# Designing a nanobody against a Vibrio S26 signal peptidase

The target is an S26 family signal peptidase from unclassified Vibrio; the chain shown may be one domain of it. Signal peptidases cut the signal peptides from exported proteins.

Target sequence: ERGAVYAFQAKNMQPFYKDGTRMVKILTGMPGDKVEINDKWKITVNGDVVGEGLQLAGKLHLPESHFYGKTTLKENNYWFMGKSPFSFDSRYWGTGKNDQIIGRASPMF

The binder is a nanobody of 112 residues, numbered, like the target, sequentially along the chain shown and not by an antibody scheme.

Starting binder sequence: EVQLVESGGGLVQAGGSLRLSCVASGITFFLGILAWYRQPPGNERDWVATIISGRTIEADSVKGRFTVSRDNAKNTLYLQMNSLEPEDTATYYCWDMYHKIWGQGTLVTVSS

Backbone model:
């Protein structure tokens, strides 16, 4: 469900994470959605801003412009974002796959 | 769509060297984080090395012996393997972390 918080596991993300490392992020993009990262450092899904900033680009030794672009999410590809401007999420490592999703995080509080 | 094709595998004696290539093709390229993984016979796929822009990080088991590099003009990722040991026998795969794409693999066999 778009906008819901999911637990999912890292897969093939070395050296950042061992396989199976549990992460919690917001699912912001689904198959068929258009994702854009622009030169104002806005991350959008179908035109709606879901995140701002590329603060970790320097830590990765990559220019911010490396991450700019547009893509349409393919089948079994989901876009995950954290709320923090320092979240290490899909803006840097791309999509998560269906088989990485453990489940929806915590019911409403 | 992005595709990755490995080549350069083969049979080599212990102590020898090989260079693997992984050619990327497709219309859209974000070559941010690329890696080599290997799968020894009968075992799970293991991380070998990652390149992020011009910086490289190698697994401890291959540090000092394997060197990863990239030629952006040729859209090619390389793995230079020196001082090969029989334990390095595996199918080697390249991996594009952003696009979630594997190559088909290239077999390296190191004989004693």
């Amino acid at each position: 469900e778009r906008g819901a918080v999911y637990a999912f596991q890292a897969k093939n993300m070395q050296p950042f994470y061992k396989d199976g490392t549990r992460m919690v992020k917001i699912l912001t993009g689904m198959p068929g959605d258009k994702v854009e990262i622009n030169d104002k450092w806005k991350i959008t899904v179908n035109g709606d801003v879901v995140g701002e900033g590329l603060q970790l680009a320097g830590k990765l030794h990559l220019p911010e412009s490396h991450f700019y672009g547009k893509t349409t999410l393919k089948e079994n590809n989901y876009w995950f974002m954290g709320k923090s401007p320092f979240s290490f999420d899909s803006r840097y490592w791309g999509t998560g796959k269906n088989d990485q999703i453990i489940g929806r995080a915590s019911p409403m509080f | 769509e992005v595709q990755l094709v490995e080549s350069g595998g083969g049979l080599v004696q212990a102590g020898g060297s090989l260079r693997l290539s992984c050619v990327a093709s497709g219309i859209t390229f974000f070559l941010g984080i690329l890696a080599w993984y290997r799968q020894p016979p009968g075992n799970e796929r293991d991380w070998v090395a990652t390149i992020i822009s011009g910086r490289t990080i190698e697994a401890d088991s291959v540090k000092g012996r394997f060197t990863v590099s990239r030629d952006n003009a040729k859209n090619t990722l390389y793995l230079q393997m020196n001082s090969l040991e029989p334990e390095d026998t595996a199918t080697y795969y390249c991996w594009d972390m952003y696009h979630k794409i594997w190559g088909q693999g290239t077999l390296v066999t190191v004989s004693s």

All structures and binding outcomes described here are computed predictions, not experimental measurements.

The site on the target combines a loop, N12 to F16, with a greasy patch around L60 and L62, the neighbouring H61 and H66, and a ridge running from R91 to T95. In the starting model, the binder's framework residues Y37, W47 and W102 cover the N12 to P15 stretch. CDR2 lies over P15, F16 and H61, with I52 reaching L60 and L62. CDR3 spans the rest: W95 at N12, M97 between M13, F16 and W93, Y98 on the ridge, and K100 hydrogen-bonded to the backbone of W93 and T95.

The starting design is the first baseline. Each trial mutates the current baseline, and a variant replaces it only if the model prefers the variant.

## 1. L31→P/R55→F/Y98→V

Three mutations come together. In CDR1, L31 only grazes the target's H66. In CDR2, R55 hydrogen-bonds to H61 and lies against it. In CDR3, Y98 rests on Y92, W93 and G94.

The modelled interface deteriorates, and the baseline is kept. P31 gains fuller contact with H66 and F55 still covers H61, but without the hydrogen bond, while V98 has only marginal contact with the ridge. A likely reason is that valine is too small to replace tyrosine there, though the lost hydrogen bond may matter too.

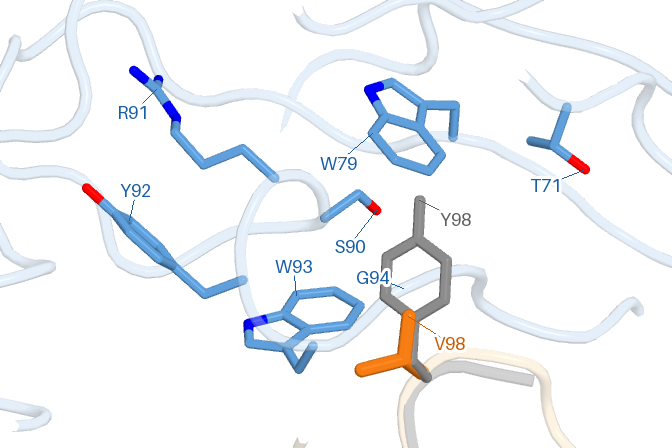
Close-up of Y98→V, with the old side chain in gray, the new one in orange and target residues T71, W79, S90, R91, Y92, W93 and G94 in blue. In every panel, a dashed line is a polar contact in that particular model; a bond that most other predictions lack is treated as absent in the text.

## 2. L31→F

This single mutation puts an aromatic ring at the CDR1 position where leucine just reaches H66.

By the model, the variant is about as likely to bind as the baseline, which stays in place. F31 now sits against the target's L62. The larger nonpolar surface probably suits this greasy patch, but the added contact brings no predicted gain by itself.

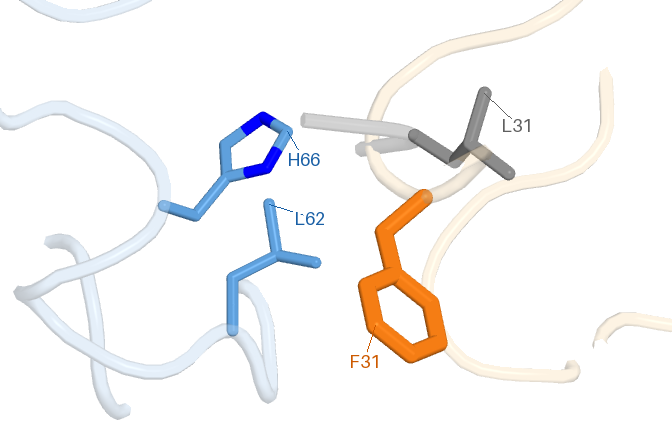
Close-up of L31→F, the old binder laid onto the new pose, with target residues L62 and H66.

## 3. L31→D/T50→Y/Y98→E

L31 is again the CDR1 residue at the edge of H66, and Y98 the CDR3 residue on the ridge. T50, in CDR2, hydrogen-bonds to the backbone of Q14 and touches P15.

The variant is predicted to bind far worse, so the baseline does not change. The model gives no dependable placement, and the new contacts cannot be read. One plausible factor is that glutamate is smaller than tyrosine and has no ring to lay on Y92 and W93; the trial cannot separate this from the other two mutations.

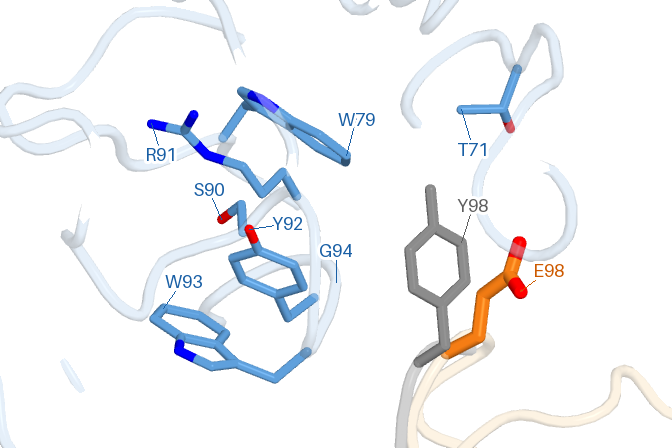
Close-up of Y98→E, the variant laid onto the earlier design's pose, with target residues T71, W79, S90, R91, Y92, W93 and G94.

## 4. F30→L/G32→D/S53→P

Two CDR1 residues and one in CDR2 change. F30 has slight contact with H66, G32 has slight contact with L62 and H66, and S53 sits on H61.

This set is less likely to bind, by the model, and is not carried forward. P53 keeps H61 and adds L62, but L30 has no steady contact and D32 only skims H66. Elsewhere, I52 loses F16 and R55 loses H61. Those losses probably outweigh what proline gains.

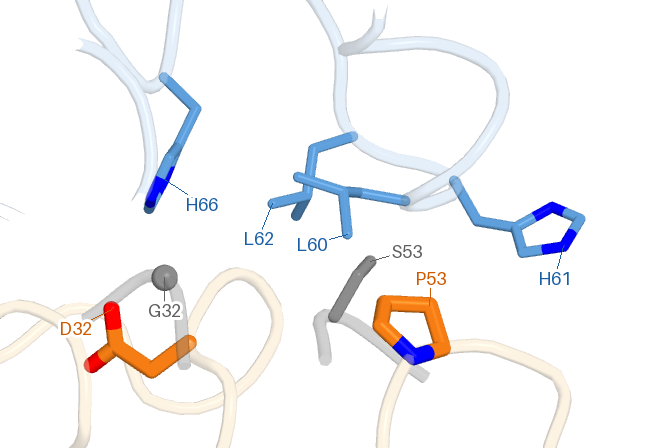
Close-up of S53→P and G32→D, with target residues L60, H61, L62 and H66.

## 5. R55→Y/W95→L/Y98→I

R55 holds H61 and Y98 covers the ridge, as before. W95, in CDR3, lies against N12 and hydrogen-bonds to its backbone.

The modelled interface deteriorates badly, and the baseline stands. With no trustworthy pose, what the new residues touch is unknown. Two large aromatic side chains give way to smaller aliphatic ones, and leucine cannot make tryptophan's side-chain hydrogen bond, which probably contributes.

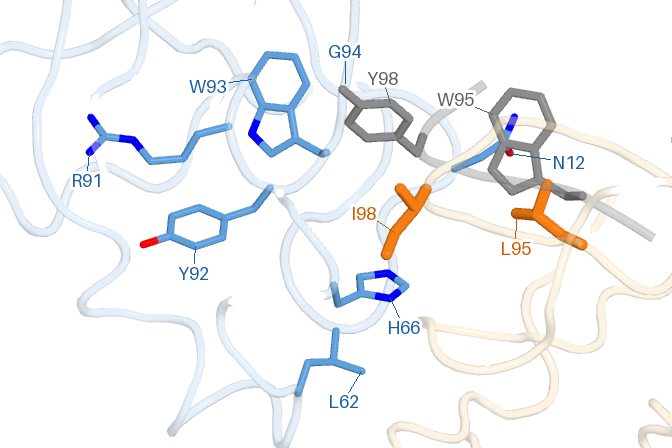
Close-up of Y98→I and W95→L, with target residues N12, L62, H66, R91, Y92, W93 and G94.

## 6. F30→V/G32→A/R55→H/K100→N

F30 and G32 are the lightly engaged CDR1 pair near H66, and R55 is the partner of H61. K100, in CDR3, hydrogen-bonds through its side chain to the backbone of W93 and T95.

The variant is predicted to bind much worse and is set aside. Its pose is too uncertain to show new contacts. Asparagine is polar but far shorter than lysine, so it may not reach the same backbone; the other three mutations could also share the blame.

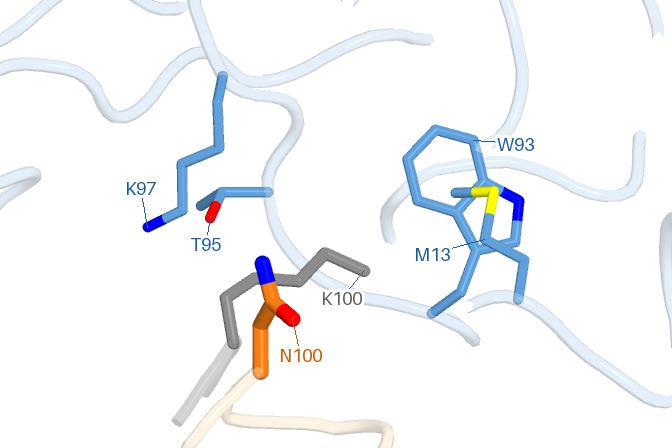
Close-up of K100→N, with target residues M13, W93, T95 and K97.

## 7. K100→Y

Here the same lysine, bonded to the backbone of W93 and T95, changes alone.

The drop is again large: the variant is far less likely to bind, by the model, and the baseline remains. Since nothing else changes, the loss belongs to this mutation. No reliable pose shows where Y100 goes, but a rigid, bulky ring is probably a poor substitute for a slim, flexible chain here.

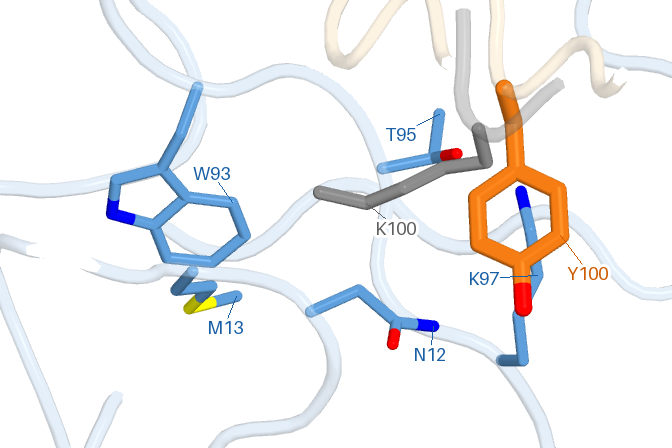
Close-up of K100→Y, with target residues N12, M13, W93, T95 and K97.

## 8. I57→A

I57, in CDR2, lies against the target's P15. Alanine trims most of its side chain.

The modelled interface is essentially unchanged, and the baseline is retained. A57 still touches P15, which suggests that a small nonpolar group is enough at this spot.

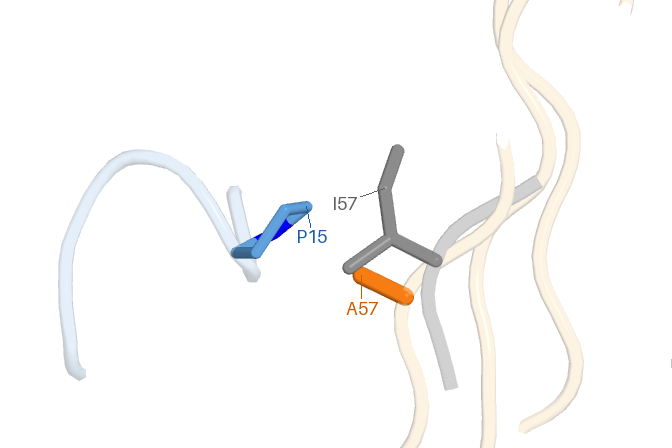
Close-up of I57→A, with target residue P15.

## 9. F30→V/I52→L/W95→G/Y98→I

F30 is peripheral, near H66. The other three do more: I52 contacts F16, L60 and L62, W95 holds N12, and Y98 covers Y92, W93 and G94.

The variant is predicted to bind far worse, leaving the baseline as it was. The new contacts cannot be assigned with confidence. Glycine has no side chain to replace tryptophan's contact and hydrogen bond at N12, a likely part of the loss, though not an isolated one.

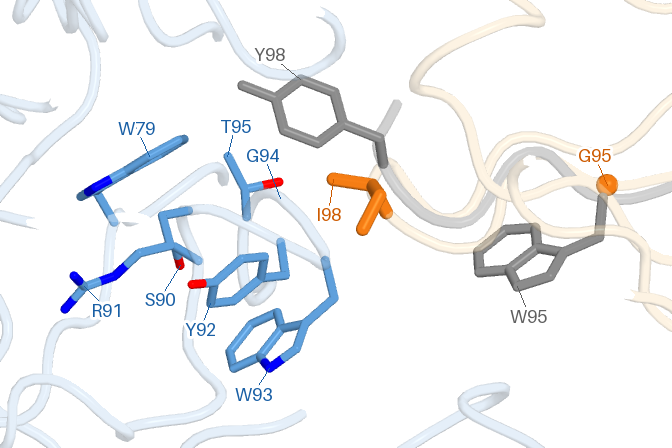
Close-up of Y98→I and W95→G, the variant laid onto the earlier design's pose, with target residues W79, S90, R91, Y92, W93, G94 and T95.

## 10. G32→L/I33→V/R55→Y/Y98→L

In CDR1, G32 grazes L62 and H66, while I33 sits on F16. R55 and Y98 have their usual partners, H61 and the ridge.

The modelled interface is much poorer, and the mutations are dropped. Without a settled pose, the cause stays open. Leucine is smaller than tyrosine and lacks its ring, so weaker cover over the ridge is one reasonable suspicion.

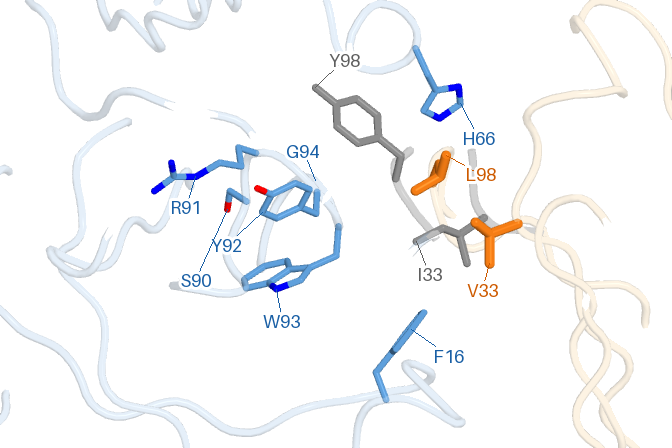
Close-up of Y98→L and I33→V, with target residues F16, H66, S90, R91, Y92, W93 and G94.

## 11. I52→A

I52, whose side chain meets F16, L60 and L62, is cut back to alanine with no other change.

The variant is predicted to bind worse, so the baseline keeps isoleucine. A52 retains only faint contact with L60. The likely reason is simple: alanine is too small to fill the space between these nonpolar residues.

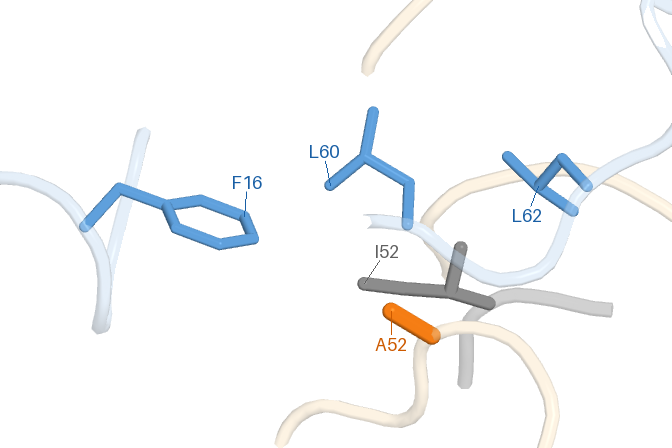
Close-up of I52→A, with target residues F16, L60 and L62.

## 12. G54→E/I57→F/M97→E/Y98→E

G54 has no steady contact with the target, and I57 touches P15. M97 sits among M13, F16 and W93, next to Y98 on the ridge.

By the model, this combination is far less likely to bind, and it goes no further. The new contacts are unresolved. A charged glutamate is probably a bad match for the nonpolar surroundings of M97, although four mutations arrive together.

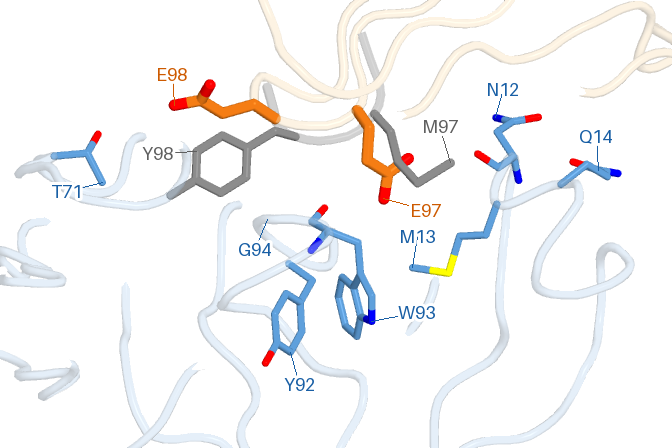
Close-up of Y98→E and M97→E, the variant laid onto the earlier design's pose, with target residues N12, M13, Q14, T71, Y92, W93 and G94.

## 13. M97→L

The same methionine, in contact with M13, F16 and W93, is now exchanged for leucine alone.

The modelled interface improves, and this variant becomes the baseline. L97 touches the same three residues, so the contacts themselves don't explain the gain. Leucine's less flexible side chain may simply settle there at lower cost.

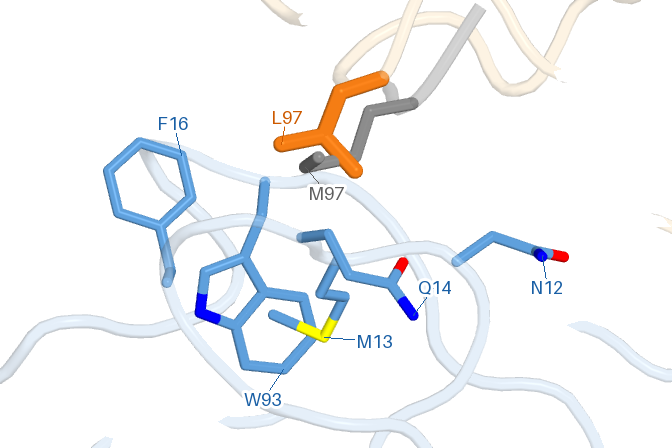
Close-up of M97→L, with target residues N12, M13, Q14, F16 and W93.

## 14. L31→F/I57→V/Y98→R/K100→Q

On the new baseline, L31 lightly touches L62 and H66, and I57 meets P15. Y98 covers Y92, W93 and G94, while K100 bonds to the backbone of W93 and T95.

The variant is predicted to bind better and replaces the baseline. F31 lies on P63, and V57 stays on P15. R98 contacts F67 and Y92 and hydrogen-bonds to the backbone of F67 and R91. Q100 bonds to the backbone of W93 and to K97, and touches G94. The new hydrogen bonds from two long polar side chains probably help, but the gain belongs to the set as a whole.

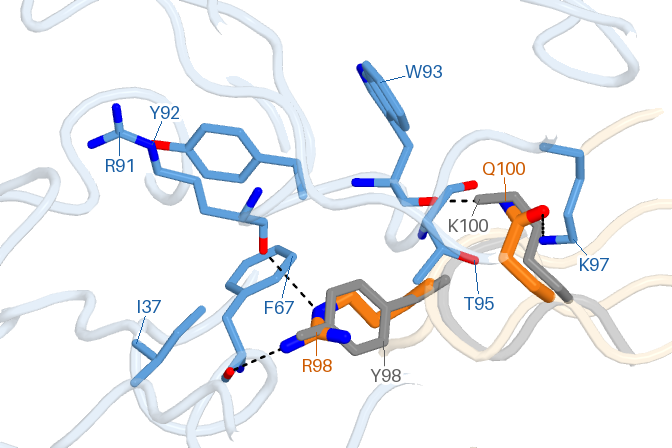
Close-up of Y98→R and K100→Q, with target residues I37, F67, R91, Y92, W93, T95 and K97.

## 15. F31→N/I33→V/V57→H/R98→E

F31 now rests on P63, I33 on F16, L60 and L62, and V57 on P15. R98 holds the backbone of F67 and R91 and lies on F67 and Y92.

The modelled interface deteriorates sharply, and the baseline is unchanged. No new contact can be trusted. Glutamate is shorter than arginine and reverses its charge, so it probably cannot keep the same hydrogen bonds; the other mutations may add to the damage.

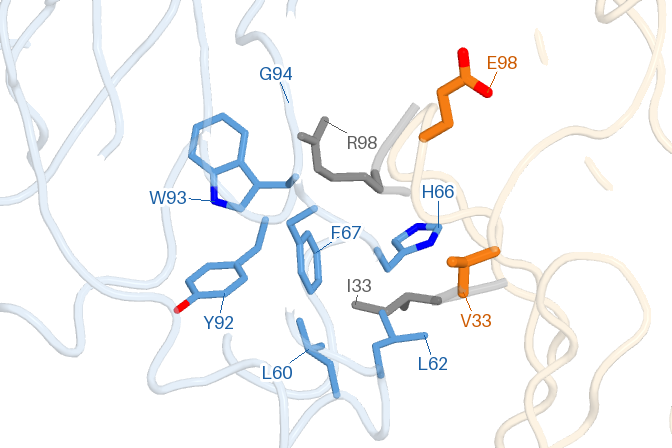
Close-up of R98→E and I33→V, with target residues L60, L62, H66, F67, Y92, W93 and G94.

## 16. F29→S/G54→E/H99→R

These three residues, one in each CDR, have no steady contact with the target.

The variant is predicted to bind better and becomes the baseline. Yet S29, E54 and R99 make no steady contact either, and L97 loses its contact with F16. The contacts don't explain this gain, and its source remains open.

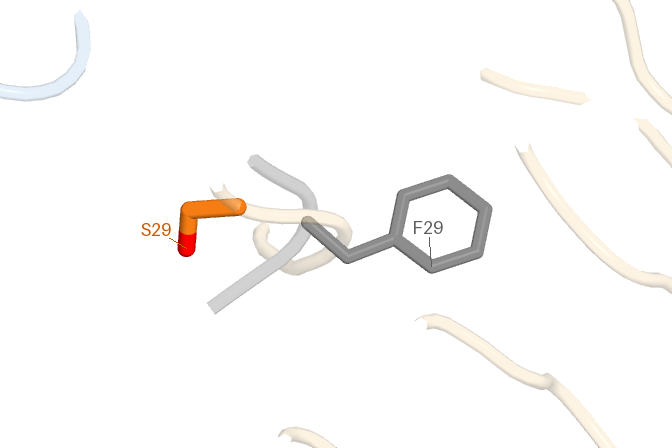
Close-up of F29→S, with no target residue close enough to be drawn.

## The final design

The variant from trial 16 is the best of the run, and it is predicted to bind far better than the starting design.

Final binder sequence: EVQLVESGGGLVQAGGSLRLSCVASGITSFFGILAWYRQPPGNERDWVATIISERTVEADSVKGRFTVSRDNAKNTLYLQMNSLEPEDTATYYCWDLRRQIWGQGTLVTVSS

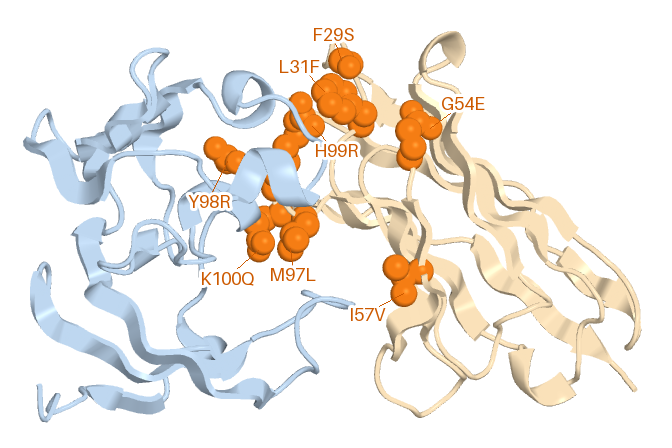
The whole final complex, with the target in pale blue, the binder in pale orange and the side chains that differ from the start as orange spheres.

## What this target wants from a binder

The predictions favor a nonpolar core facing F16, L60 and L62. I52 is the best-supported part of it, since cutting it to alanine alone weakens the modelled interface. I33 shares this surface, but valine there was tried only within losing sets. Position 97 favors a compact nonpolar side chain beside M13 and W93: leucine alone beats methionine, while glutamate appears only in a heavily losing set.

Along the ridge, position 98 seems to want a long or large side chain. Tyrosine serves, and arginine belongs to an improved set; valine, isoleucine, leucine and glutamate occur only in losing ones. At position 100, a flexible polar chain that can hydrogen-bond to the backbone of W93 is favored. Lysine and glutamine both do this, tyrosine alone is very damaging, and asparagine is doubtful.

At the N12 to P15 loop, keeping W95, T50 and the framework residues Y37 and W47 is the cautious choice. Replacements of W95 and T50 were never tested alone, and the two framework residues were never changed. Position 57 needs only a modest nonpolar group against P15. R55 is also worth keeping near H61, as every set that replaces it loses, though none isolates it.

Position 31 accepts phenylalanine, while proline, aspartate and asparagine there appear only in losing sets. Finally, residues away from the contact surface can still matter: the last improvement comes from three of them, for reasons the model's contacts do not reveal.